Engineer: The target is an anthranilate synthase component I family protein from Microbacteriaceae, possibly a single domain: MHYSHQAQLSEITGLPVLGESSVTFWTSNAPHIIAARDDAGWSLLESTGSLVGEFVSDNGGFTIVSDDGDAVERFDNWRSAVRHILRRGLRAA

The starting nanobody, numbered sequentially, is: EVQLVESGGGLVQAGGSLRLSCVASGISIENSILAWYRQPPGNERDWVATINRDGTVDADSVKGRFTVSRDNAKNTLYLQMNSLEPEDTATYYCWDILKNIWGQGTLVTVSS

A model of the two together, with the target as the first chain:
């Protein structure tokens, strides 16, 4: 690992903005990356670049979307959406 | 137009070292998520390492032997490969993950 600190999801203060650096956080010993896809959408990636899930902002909340673009589940805050994707991705692997 | 071009591959003896370059155009690598992948002959592409602005993560198979770095002024990503083994023989690619753009690859052959 070449990071000075392995940030936890709770330490990430905000979502990345399109065109700016992605953010990295750790779950247990596995790093994950959140990156903006557009002004209202984000990808959650494994360190390999494999897509774990995506979510979009809408009407003051965040919606997890499937690979087909279908809405899966809505959350009031983005950390809850990310945690849900990680829980689902680990089981669906 | 976004383009990635790898170079620096060649034939090297086991235990030797080699540095690969990936020159980018049409993007700034400073804020990009870039990865090195390799494809051994007759096999699928294997992840080697990923870099973003905050740091790097390496595959266990290359940890301690390979180092990823970048030179933002030259818009170039590097892969320093030390203690090379015959199993490192592969075509090495750089990849811009979000734009889904791959370079054409550079061949590394590690001989006994």
């Amino acid at each position: 690992m070449h990071y000075s600190h392995q940030a936890q999801l709770s330490e990430i203060t905000g979502l990345p903005v399109l065109g700016e650096s992605s953010v990295t956080f750790w779950t247990s010993n596995a790093p994950h990356i959140i990156a903006a896809r557009d002004d209202a959408g984000w990808s959650l990636l494994e360190s390999t670049g494999s897509l774990v899930g995506e979510f979009v902002s809408d009407n003051g909340g965040f919606t997890i979307v499937s690979d087909d673009g279908d809405a899966v589940e809505r959350f009031d805050n983005w950390r809850s959406a990310v945690r849900h994707i990680l829980r689902r991705g680990l089981r669906a692997a | 137009e976004v383009q990635l071009v790898e170079s620096g591959g060649g034939l090297v003896q086991a235990g030797g070292s080699l540095r690969l370059s990936c020159v980018a155009s049409g993007i700034s690598i400073e804020n990009s998520i870039l990865a090195w992948y390799r494809q051994p002959p007759g096999n699928e592409r294997d992840w080697v390492a990923t870099i973003n602005r905050d740091g790097t993560v390496d595959a266990d198979s290359v940890k301690g032997r390979f180092t990823v770095s970048r030179d933002n002024a030259k818009n170039t990503l590097y892969l320093q490969m030390n203690s090379l083994e015959p199993e490192d023989t592969a075509t090495y690619y750089c990849w811009d993950i979000l734009k889904n753009i791959w370079g054409q690859g550079t061949l590394v052959t590690v001989s006994s």

Analyst: All structures and binding effects here are computed estimates that experiments would have to confirm.

Engineer: Where does R53T/D54K/T56F stand relative to the starting design?

Analyst: Far behind in predicted binding. Originally, these CDR2 residues rest against the target's S21, Y3 and H2, respectively. The variant has no reliable placement, so I can't single out a culprit.

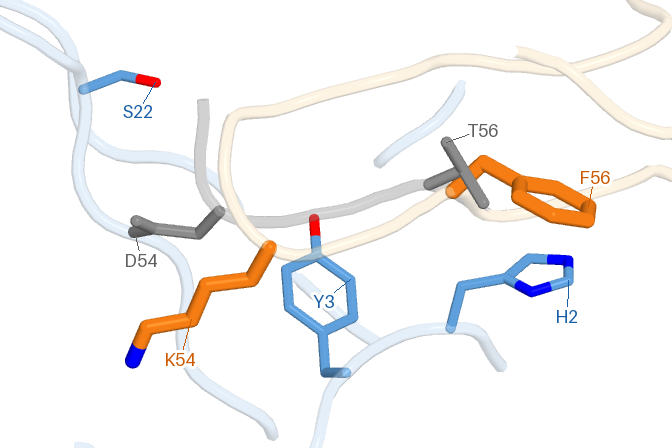
D54K and T56F, overlaid on the earlier pose near target H2, Y3 and S22, with old side chains gray, new ones orange and target residues blue. Only one of the repeated predictions is pictured each time, with dashes for its possible hydrogen bonds; the discussion ignores those that don't recur across predictions.

Engineer: Would you keep N52A/G55A or drop it?

Analyst: Drop it; predicted binding suffers. Binder N52 hydrogen-bonds to target Y3, S22 and T24, while G55 grazes H2 and Y3. Alanine's side chain can't hydrogen-bond and its backbone is less flexible than glycine's. Either could matter, but the variant's pose is uncertain.

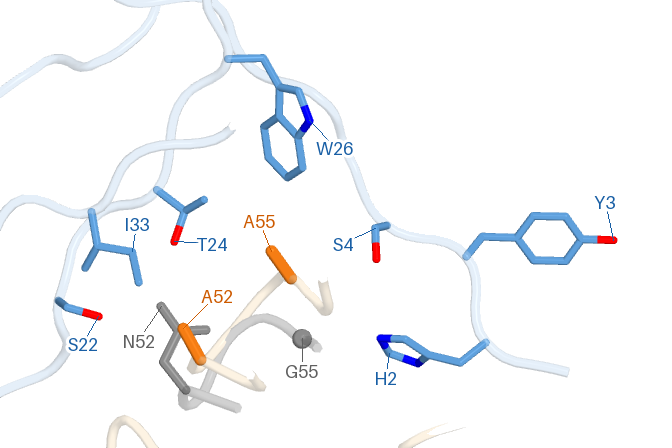
N52A and G55A near target H2, Y3, S22 and T24.

Engineer: Does G55S alone retain, exceed or fall short of the incumbent's binding?

Analyst: It's predicted to fall short. The serine only brushes target W26. Meanwhile, binder N52 loses its bond to target S22, and binder T56 and V57 leave target H2 and Y3. Serine seems to disturb CDR2 without adding a useful contact.

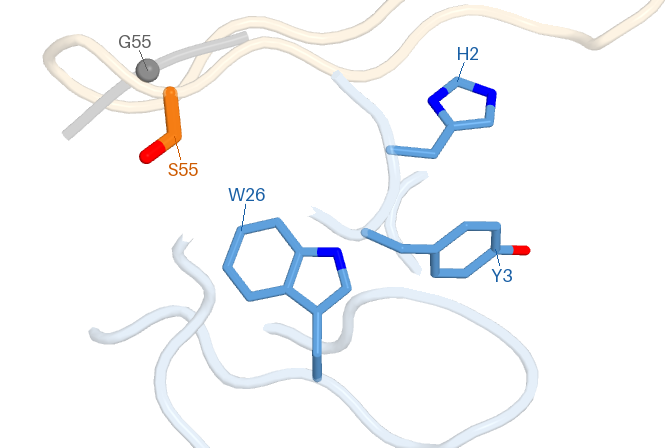
G55S near target H2, Y3 and W26.

Engineer: Is binding enhanced by L34M/I97P?

Analyst: No, it's essentially unaltered in the predictions, so the incumbent stays. Binder position 34 has no lasting target contact either way, and proline in CDR3 sits against target G49 as isoleucine does. Elsewhere, binder D54 gains a bond to target T24, while V57 loses target Y3 and P31, perhaps an even trade.

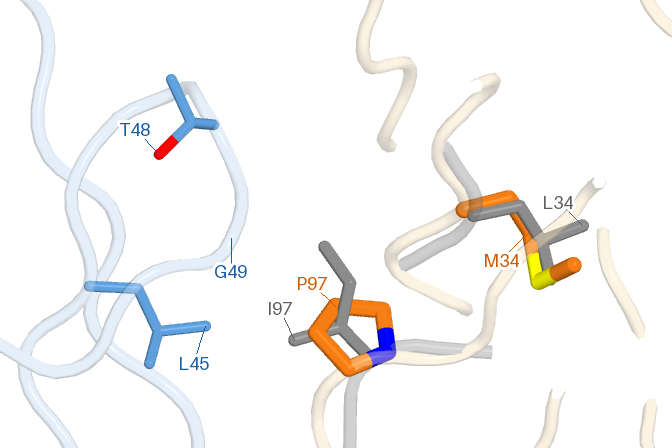
I97P and L34M, with target L45, T48 and G49.

Engineer: Where does R53S/L98M stand?

Analyst: Ahead in predicted binding, so it becomes the incumbent. Arginine merely leans on target S21, whereas serine also hydrogen-bonds to it. Methionine preserves leucine's contact with target A35. Binder N31 gains bonds to target S21 and the G19 backbone, and D54 to target T24, though T56 leaves target H2. A smaller residue may let this polar loop approach, but the changes share the credit.

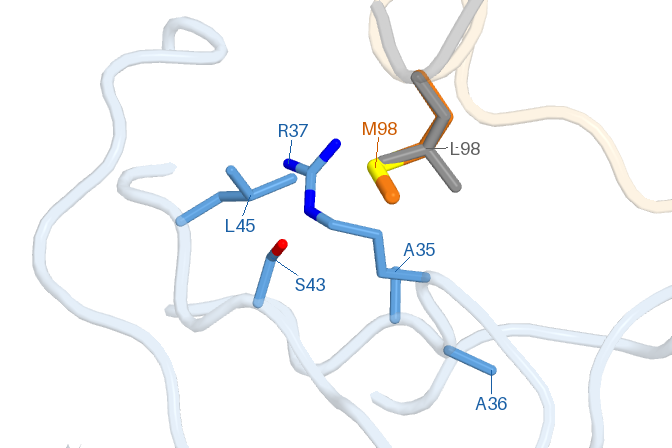
L98M beside target A35, R37 and S43.

Engineer: Keep or drop I33F/V57P/M98F?

Analyst: Drop it; predicted binding suffers badly, with no dependable pose. In the incumbent, binder I33 meets target S22 and I33, V57 meets target Y3, P31 and S47, and M98 meets target A35. The rings might crowd these sites, or proline might distort the backbone.

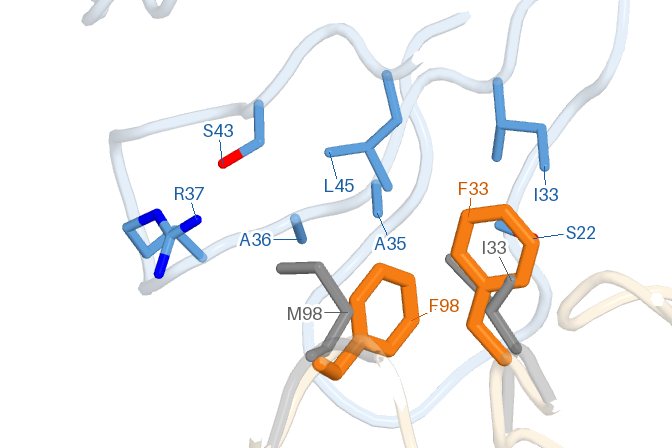
M98F and I33F, overlaid on the earlier pose near target S22, I33 and A35.

Engineer: Does T50I/D54W/D58E match the incumbent?

Analyst: It falls far short in the predictions, and its placement is unresolved. Binder T50 bonds to the target's S47 backbone and D54 to target T24, while D58 has no regular partner. The hydrophobic replacements remove the bonding groups, a plausible but unproven cause.

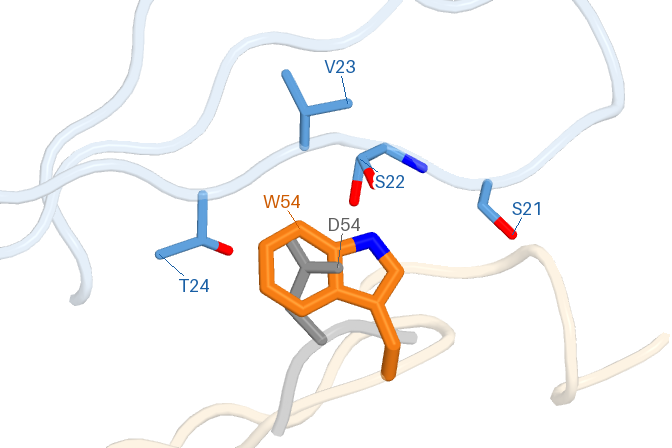
D54W, overlaid on the earlier pose near target S21 through T24.

Engineer: Does N31K/S53Y enhance binding?

Analyst: No, predicted binding is diminished. Lysine in CDR1 only skims target G19, E20 and S21, losing asparagine's hydrogen bonds. Tyrosine touches S21 without serine's bond, and binder D54 lets go of target T24. This loop seems to suit shorter polar partners.

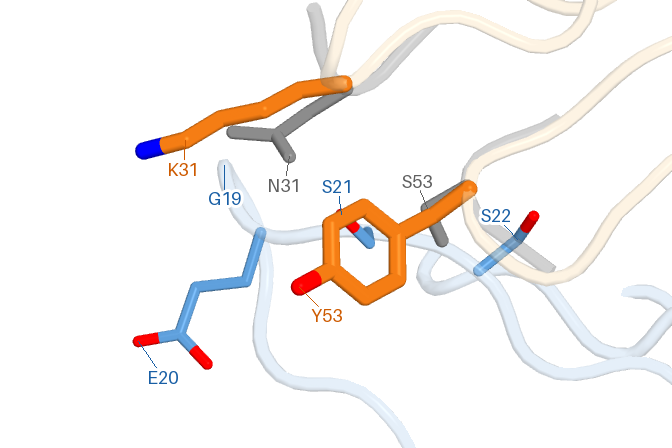
N31K and S53Y beside target G19 through S22.

Engineer: How does V57F compare?

Analyst: It's predicted to be ahead, and we carry it forward. Phenylalanine keeps valine's contacts with target Y3, P31 and S47 and also reaches M1 and T24. Binder M98 picks up target S43 too. The broad ring probably covers surface that valine leaves exposed.

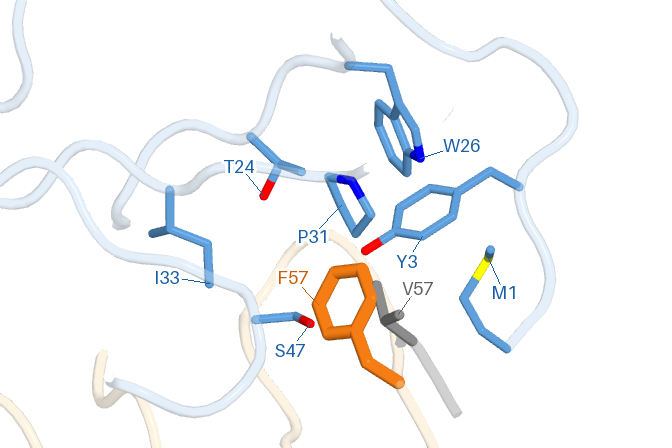
V57F among target M1, Y3, T24, P31 and S47.

Engineer: Would you keep D58Y?

Analyst: Either way; predicted binding hardly shifts, so D58 stays. Aspartate just grazes target M1, and tyrosine finds no consistent partner. A ring apparently adds little without a surface to lie against.

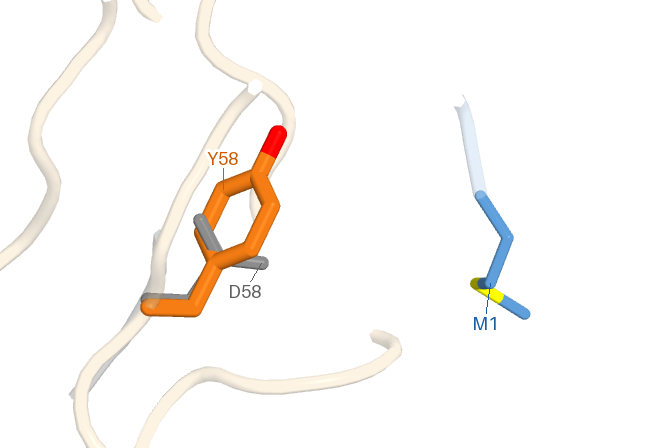
D58Y near target M1.

Engineer: Does S32A/N52T/G55N retain, exceed or fall short?

Analyst: It exceeds the incumbent's predicted binding and replaces it. Binder position 32 stays off the interface. T52 gives up asparagine's bonds to target S22 and T24, and D54 also releases T24, but N55 now bonds to T24 and nestles against it. That handover may help, though no change is tested alone.

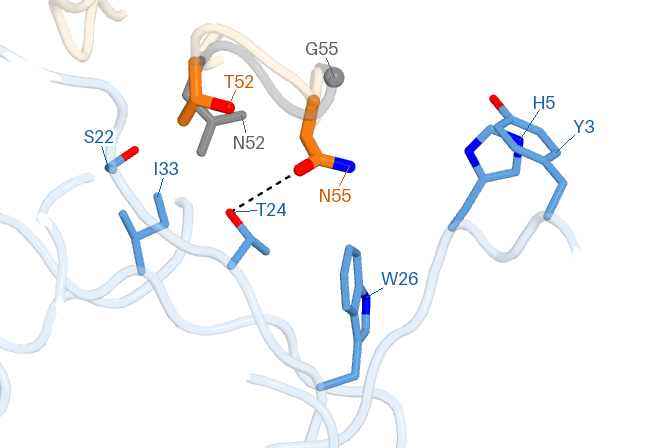
N52T and G55N near target S22, T24, W26 and I33.

Engineer: Is binding enhanced by T52W?

Analyst: No, the prediction is sharply diminished. Threonine lightly touches target S22, T24 and I33. Tryptophan presses against T24 and W26, but binder N31 loses its bonds to the target's G19 backbone and S21, and its contact with E20. The bulk probably pushes the binder out of position.

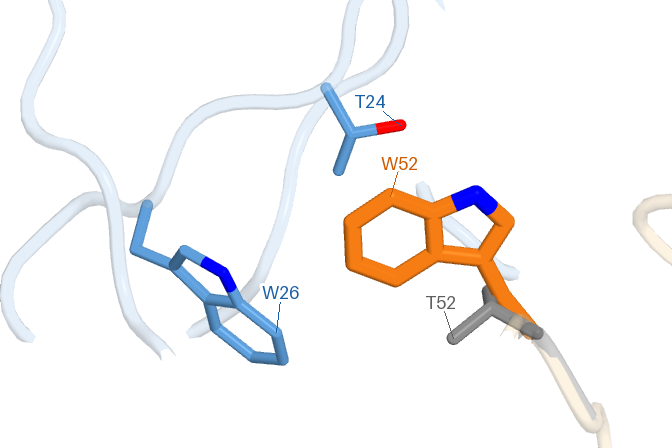
T52W near target T24 and W26, with the old binder overlaid on the new pose.

Engineer: Where does N31H/F57V/W95T stand?

Analyst: Far behind in the predictions. Histidine keeps the bond to target S21 but loses the one to G19. Valine holds target P31 and S47 but misses W26, which F57 now reaches. Threonine in CDR3 gives up tryptophan's contact with target G49. Losing the large rings is probably costly, since F57 has already outperformed valine.

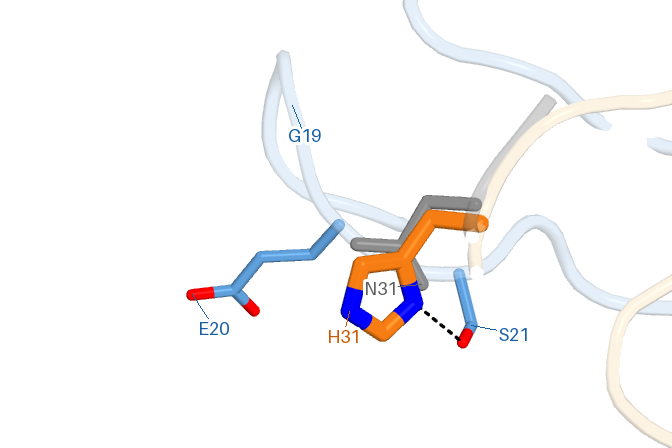
N31H beside target G19, E20 and S21.

Engineer: Keep or drop T52A/N55A/M98L?

Analyst: Drop it; predicted binding suffers. A52 rests on target I33, but A55 can't reproduce the bond to target T24. Leucine contacts only target A35, whereas methionine by now extends to R37 and S43. Binder S53 also loses its bond to target S21. Extra packing by binder N31 and F57 apparently doesn't compensate.

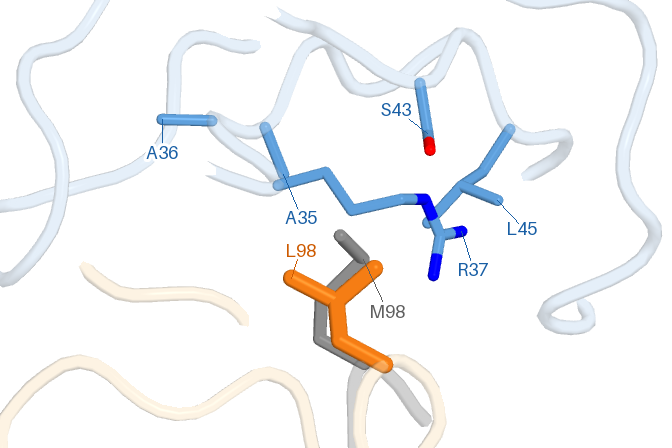
M98L beside target A35, R37 and S43.

Engineer: Does N31H alone retain the incumbent's binding?

Analyst: It's predicted to retain it, so N31 stays. Histidine still lies against target E20 and S21 and bonds to S21. The bond to the G19 backbone seems dispensable, which points to F57V and W95T, separately or together, for the earlier large loss.

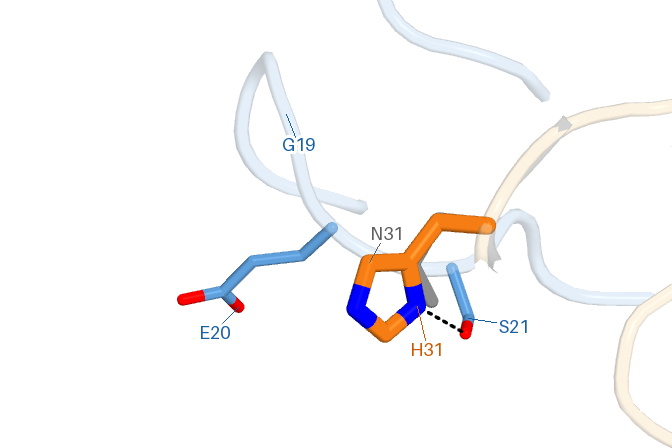
N31H on its own, beside target G19, E20 and S21.

Engineer: Is binding enhanced by S53K/N55T/F57Y?

Analyst: No, it's greatly diminished in the predictions. Lysine touches target S21 without serine's hydrogen bond, and threonine loses asparagine's hold on target T24. Tyrosine bonds to T24 instead and keeps P31 and S47, but leaves W26. Its new bond seemingly can't offset those losses.

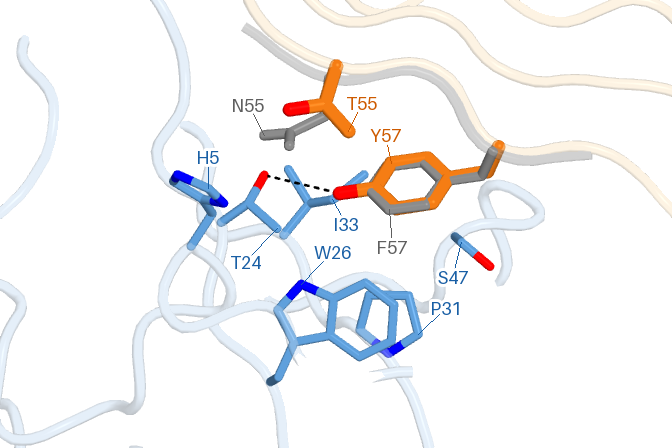
F57Y and N55T near target T24, W26, P31 and S47.

Engineer: Which design is best overall?

Analyst: The one carrying S32A/N52T/R53S/G55N/V57F/L98M, with a confidently modelled interface and far better predicted binding than the start: EVQLVESGGGLVQAGGSLRLSCVASGISIENAILAWYRQPPGNERDWVATITSDNTFDADSVKGRFTVSRDNAKNTLYLQMNSLEPEDTATYYCWDIMKNIWGQGTLVTVSS

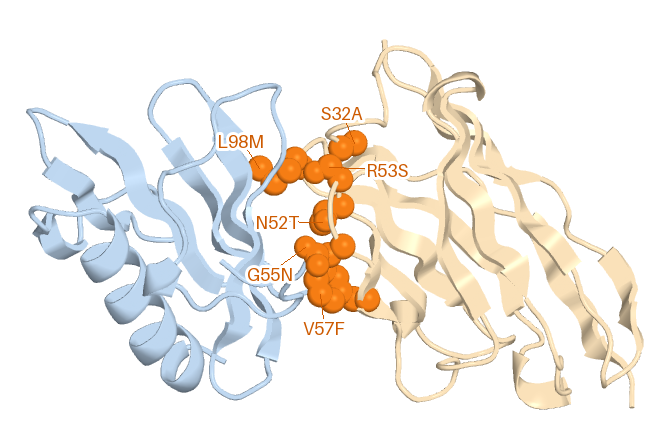
The final complex, with the target pale blue, the binder pale orange and side chains that differ from the start as orange spheres.

Engineer: What does this target want from a binder?

Analyst: The predictions favor compact hydrogen-bonding side chains along target G19 to T24: binder asparagine or histidine at 31 and serine at 53 for S21, and asparagine at 55 for T24. They also favor phenylalanine at 57 against target W26, P31 and S47, and flexible methionine at 98 across A35, R37 and S43, although 53, 55 and 98 improve only in combinations.

Other contacts persist from the start. Binder Y37 and T50 bond to the target backbone at T48 and S47, and W47 covers those residues. Binder I33 meets target S22 and I33, while W95 and I97 lie against target G49, with proline apparently tolerated at 97.

The predictions argue against tryptophan at binder 52 and serine at 55. Less directly, they disfavor long side chains at 53, lysine at 31, and losing the aromatic rings at 57 and 95.